Client: A tryptophan, the second of an adjacent pair near the chain's end, stands out in this site on the sulfurtransferase-like selenium metabolism protein YedF from Actinomycetes.

The target sequence is: MTTRPDFTLDLCGESCPYPVIHTLEALEGLEPGQTLEVTTDCPQAFRNVPDDATAAGHELVGTPSRVGARMTFVFRRGEEAITPTKTSKTSWWRRN

The starting minibinder, 64 residues long, is: SNPTARIYRMIKDGRVVWLIVVYDENGNIIDKFFVDSRKKLREAIRMLRRALPYIEIIIIKAHQ

Structure prediction before any mutation:
């Protein structure tokens, strides 16, 4: 797992608990197996983000990095109860 | 509560993309999709507001 993550999300500047909330919401929007790199600078996120993401069933990939206040995590979206539809031919709200 | 669309500005292969996740009033995901340009993002928002007039649009990291 030394290759680049599929997606990168920068949450620096957001106060806790929003880095946790937004990390989980972004992961829910990915397909199982896709990877997301999250960067944040809220001090409590070092524990709270990986703790909550793994408790939700996502995988922490590799070792988080931390330089000063800035920390970076990589997660792999797990197979959660809310699985995004792989293909949606037509969503009712998109009809025009 | 109102339906919402949360829009996450992300980088994919060095390019900006936006993940749009649409939630109903109960917090269930009813759609998700990516757009890869600001023009397409504006079009998606217009379509969402037409289809769901009370939708709350929340853009995460719209400027970086």
């Amino acid at each position: 797992m030394t290759t680049r993550p599929d997606f990168t999300l920068d949450l620096c500047g957001e106060s806790c608990p929003y880095p946790v909330i937004h990390t989980l919401e972004a992961l829910e929007g990915l397909e199982p197996g896709q990877t997301l790199e999250v960067t944040t600078d809220c001090p409590q996120a070092f524990r709270n983000v990986p703790d909550d993401a793994t408790a939700a069933g996502h995988e922490l990939v590799g070792t988080p990095s931390r330089v000063g206040a800035r920390m970076t995590f990589v997660f792999r979206r797990g197979e959660e109860a809310i699985t995004p539809t792989k293909t949606s031919k037509t969503s009712w709200w998109r009809r025009n | 509560s109102n339906p919402t669309a949360r829009i996450y500005r992300m980088i994919k292969d060095g390019r900006v993309v936006w993940l749009i996740v649409v939630y109903d009033e109960n917090g269930n995901i009813i759609d998700k999709f990516f757009v890869d340009s600001r023009k397409k993002l504006r079009e998606a928002i217009r379509m969402l507001r037409r289809a769901l007039p009370y939708i709350e649009i929340i853009i995460i990291k719209a400027h970086q």

How do they meet?

Consultant: That tryptophan, Trp93, lies against the binder's helix and third strand. The binder's first strand pairs with the target's backbone at Thr8, and its sheet meets target Phe7 and the helix bearing His22 and Glu25. All structures and outcomes here are predicted, not measured.

Client: What does K32R do, in the binder's third strand?

Consultant: It ranks higher than the start and is carried forward. Lys32 rests against target Gly29 and Pro84, whereas Arg32 touches Gly29 and Glu28 and forms a salt bridge with the latter. Arginine's broad, charged tip probably reaches that carboxylate more easily.

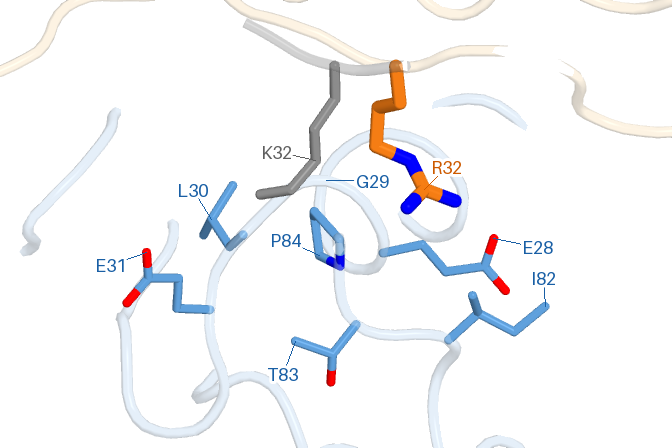
K32R is shown with the old side chain gray, the new one orange and target residues blue, including Glu28, Gly29 and Pro84. Each close-up shows one of several predicted models, with close polar atoms joined by dashes; only those that persist from model to model count as bonds in the text.

Client: And F34W, on the same strand?

Consultant: Predicted binding is far weaker than for the best design so far, so Phe34 stays. Its ring sits against target Phe7, while the tryptophan variant cannot be placed reliably on the target. The larger ring may not fit.

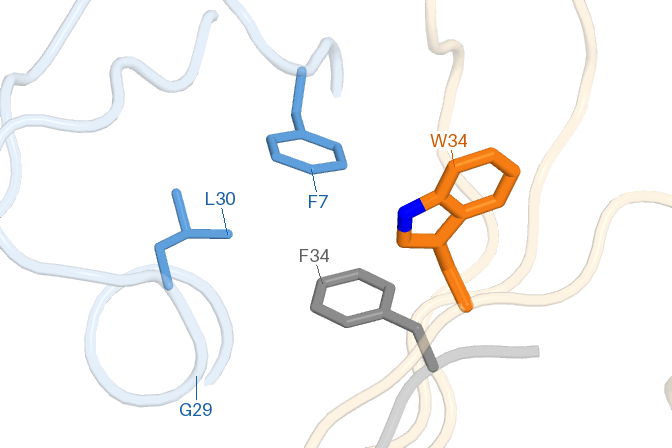
F34W is shown with target Phe7, Gly29 and Leu30.

Client: What about F34Y?

Consultant: It ranks far lower and is dropped. Again, no dependable arrangement emerges to show what becomes of the contact with target Phe7. Tyrosine adds only a hydroxyl, which suggests little tolerance here for extra length or polarity.

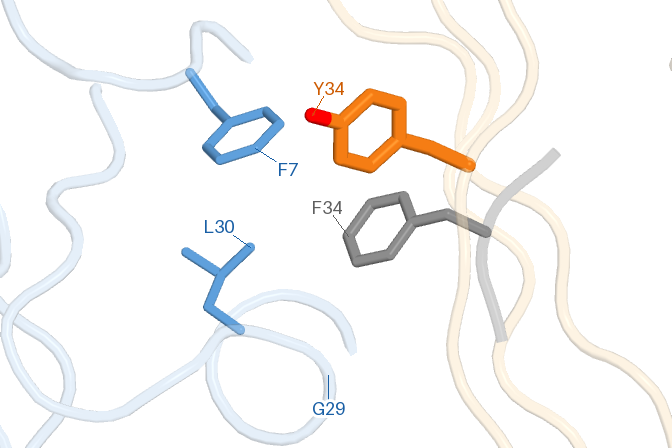
F34Y is shown with target Phe7, Gly29 and Leu30.

Client: How does I29V fare, in a binder loop?

Consultant: It is predicted to bind better and is kept. Neither isoleucine nor the smaller valine makes lasting contact with the target, so the contacts don't explain the gain.

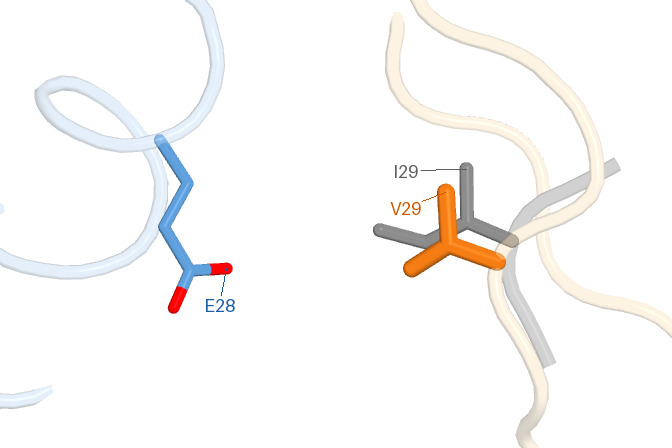
I29V is shown with target Glu28.

Client: What happens with F34L?

Consultant: It is predicted to bind far worse and is discarded. Leu34 still touches target Phe7, and binder Met10 gains a contact with target Leu9. With larger rings and a branched aliphatic side chain all faring badly, the position seems to need both phenylalanine's size and its flat, nonpolar face.

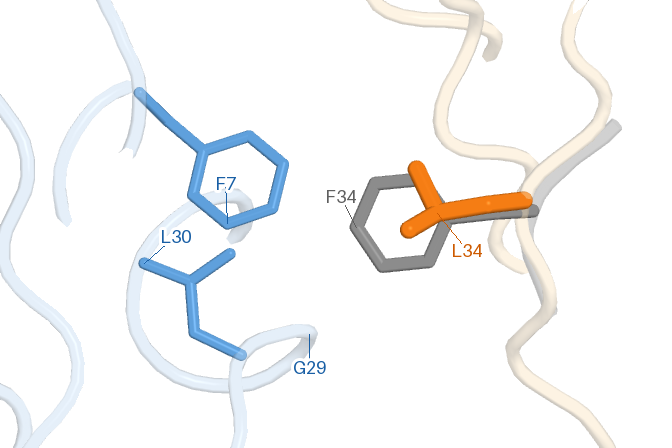
F34L is shown with target Phe7, Gly29 and Leu30.

Client: And Y23R, in the second strand?

Consultant: Predicted binding is stronger, making this the best design so far. Tyrosine's hydrogen bond to target Glu25 becomes a salt bridge from Arg23. Binder Arg6 loses its hold on Glu25, while binder Val21 now touches it and binder Tyr8 meets target Leu9. Position 23 may be a better place from which to pair with that acid.

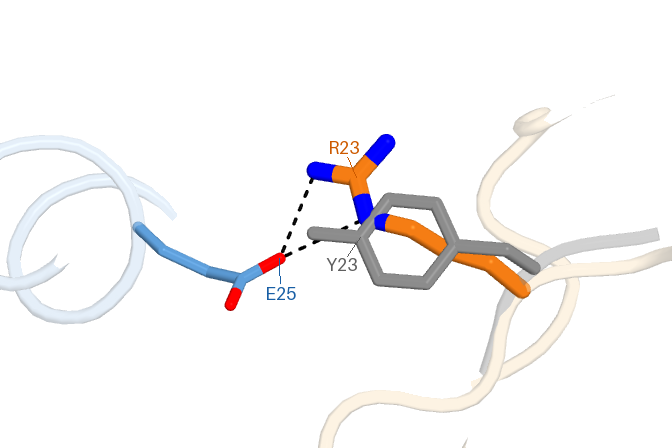
Y23R is shown with target Glu25.

Client: What does K12R do, in the first strand?

Consultant: The ranking is about level, so Lys12 stays. Both side chains lie against target Phe7, and presumably either one's hydrocarbon stem serves.

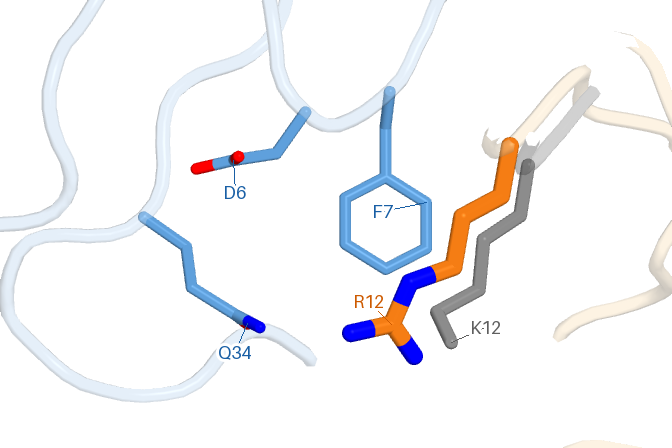
K12R is shown with target Asp6, Phe7 and Gln34.

Client: This step combines I11Y and F33D. How does it fare?

Consultant: The pair ranks lower, and neither is kept. Tyr11 preserves isoleucine's backbone hydrogen bond with target Thr8. Phe33 lies against target Trp93 and Arg94, whereas Asp33 offers only a salt bridge to Arg94. Elsewhere, binder Met10 and Met47 gain contacts with target Leu9 and Arg94 respectively, and binder Lys61 leaves target Glu14. Losing aromatic cover on Trp93 is a plausible cost, but neither edit is tested alone.

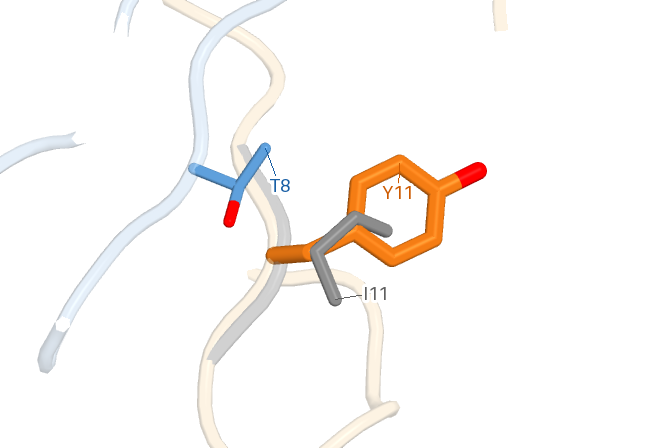
I11Y is shown with target Thr8.

Client: And I58T together with K61G?

Consultant: This design is predicted to bind better, and both edits carry forward. Position 58, in the fourth strand, has no consistent target contact before or after. Lys61, in the following loop, hydrogen-bonds to the backbone of target Asp10 and Cys12, forms a salt bridge with Asp10 and touches Glu14. Gly61 only grazes Leu9 and Asp10, but binder Ala62 gains a backbone hydrogen bond with Asp10. Binder Arg6 also regains its salt bridge to target Glu25, and binder Met10 meets target Leu9. Glycine's flexibility may let the backbones pair further, though the credit can't be divided between the edits.

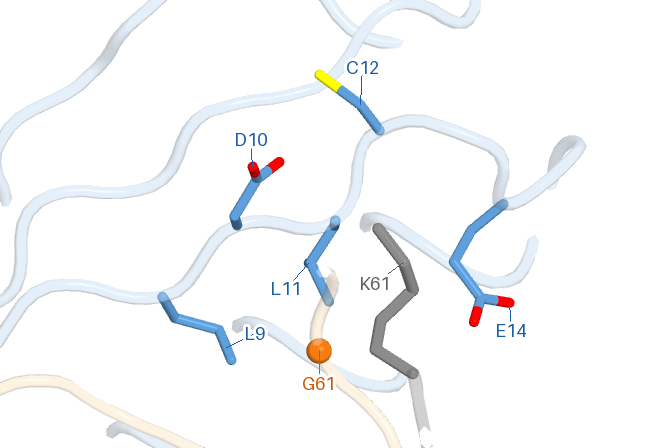
K61G is shown with target Leu9, Asp10, Cys12 and Glu14.

Client: What about I30L, in the third strand?

Consultant: Predicted binding is essentially unchanged, and Ile30 remains. Isoleucine rests against target Trp92 and makes a backbone hydrogen bond to it, while leucine merely brushes Thr90. Binder Phe33 gains contact with target Arg94, which might offset the loss.

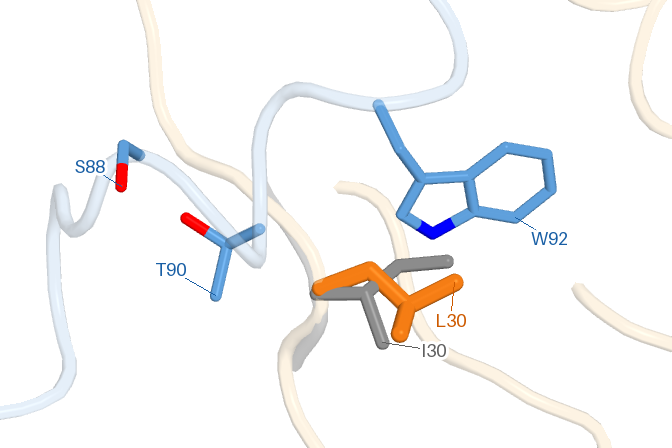
I30L is shown with target Ser88, Thr90 and Trp92.

Client: How does K12R do on the current design?

Consultant: It again ranks about the same and is left out. Arginine keeps lysine's contact with target Phe7. Added contacts from binder Arg32 to target Gly29 and binder Phe33 to target Arg94 bring no evident benefit.

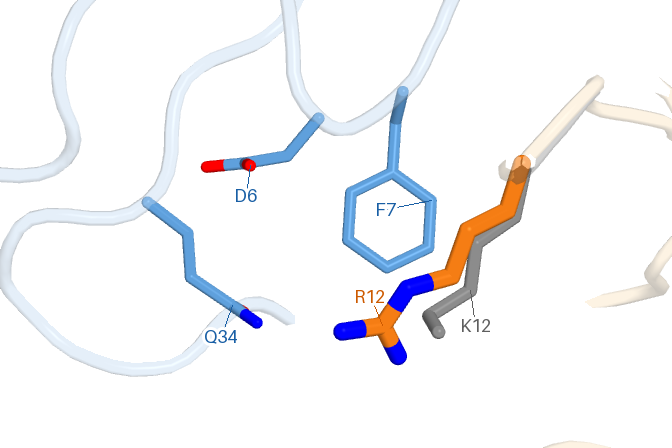
K12R is shown with target Asp6, Phe7 and Gln34.

Client: And D13E, in the loop after the first strand?

Consultant: The ranking hardly moves, so Asp13 stays. Either acid only skims target Asp6, so the extra length apparently finds no partner. Binder Arg32 picks up contact with target Gly29.

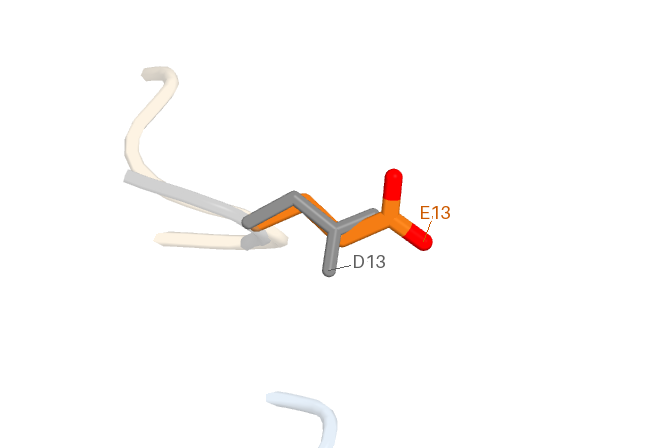
D13E is shown with no target residue near enough to draw.

Client: What does L19Y do, in the second strand?

Consultant: It is predicted to bind about equally well and isn't adopted. Both residues lie over target Ala26 and Gly29, whose small size probably leaves room for a ring. Binder Arg6 gains contact with target His22, while binder Arg32 loses its close packing against target Glu28.

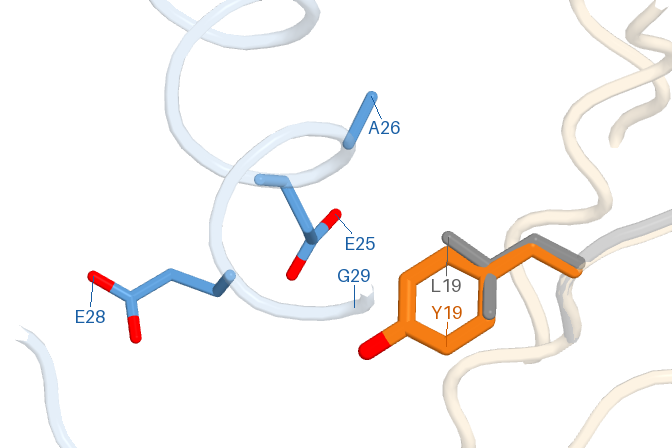
L19Y is shown with target Glu25, Ala26, Glu28 and Gly29.

Client: What about D13T?

Consultant: Predicted binding is similar, and Asp13 is retained. Threonine, like aspartate, scarcely reaches target Asp6, although binder Phe33 gains contact with target Arg94. Neither lengthening this acid nor removing its charge seems to matter much.

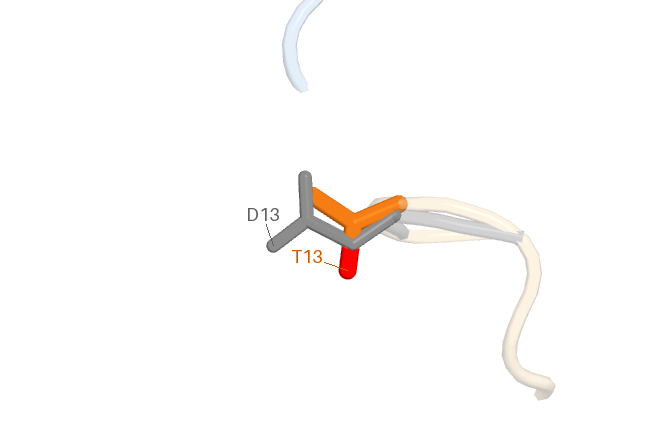
D13T is shown with no target residue near enough to draw.

Client: And I60A, in the fourth strand?

Consultant: Predicted binding is weaker, so Ile60 stays. Alanine still touches target His22, but binder Tyr8 loses its hydrogen bond to that histidine and binder Arg6 makes one instead. Binder Met10 also meets target Ala26. Isoleucine's bulk probably covers His22 better and supports its pairing with Tyr8.

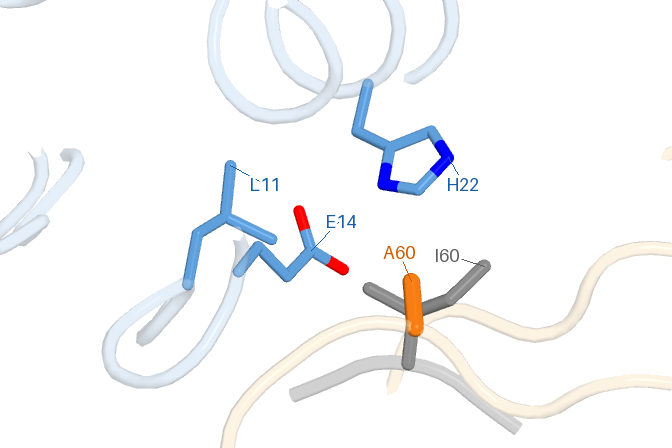
I60A is shown with target Leu11, Glu14 and His22.

Client: How does D31H fare, in the third strand?

Consultant: It ranks about level and isn't kept. Asp31 touches and hydrogen-bonds to target Trp93 and forms a salt bridge with Arg94, while His31 touches and hydrogen-bonds to Trp92 instead. Binder Ile30 and Ala51 lose their packing against Trp92 and Trp93 respectively, and binder Arg32 loses its salt bridge to target Glu28. The target's tail may accommodate several arrangements, but the contacts don't fully explain the tie.

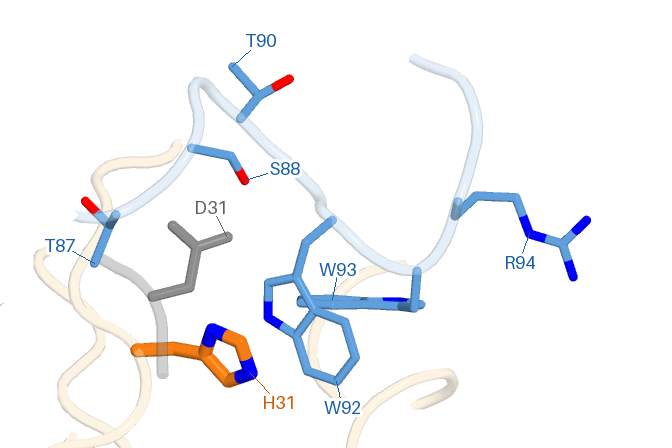
D31H is shown with target Thr90, Trp92, Trp93 and Arg94.

Client: Which design is best overall?

Consultant: The one carrying Y23R, I29V, K32R, I58T and K61G, which is predicted to bind far better than the start and has a confidently modelled interface.

Its sequence is: SNPTARIYRMIKDGRVVWLIVVRDENGNVIDRFFVDSRKKLREAIRMLRRALPYIEITIIGAHQ

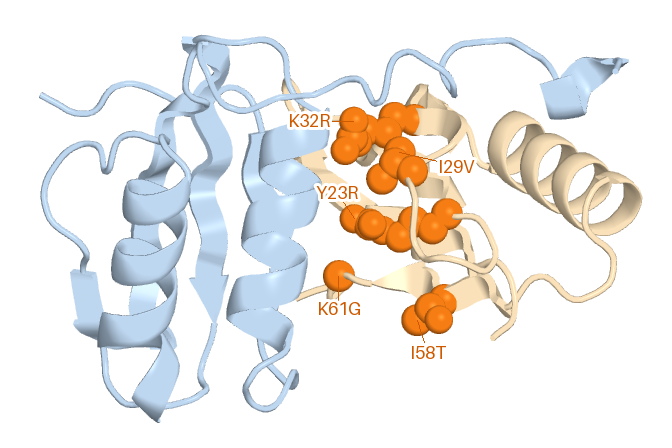
The whole final complex is shown with the target pale blue, the binder pale orange and side chains that differ from the start as orange spheres.

Client: What does this target want from a binder?

Consultant: The predictions favor phenylalanine at binder position 34 against target Phe7, which binder Met10, Lys12 and Val17 also touch. Along the target's helix, they favor arginines at binder positions 23 and 32, facing Glu25 and Glu28, and a bulky nonpolar Ile60 beside Tyr8 at target His22.

Binder Ile11 and Ala62 pair backbone to backbone with target Thr8 and Asp10, the latter bond appearing when Gly61 and Thr58 arrive together. Nonpolar binder residues Phe33, Met47, Leu48 and Ala51 surround target Trp93, while Ile30 and Leu52 meet target Trp92. Valine is preferred at binder position 29 for no visible reason, and positions 12, 13, 19, 30 and 31 tolerate the substitutions tried.

The predictions argue against shrinking Ile60 to alanine, against combining I11Y with F33D, and most strongly against replacing Phe34 with tryptophan, tyrosine or leucine.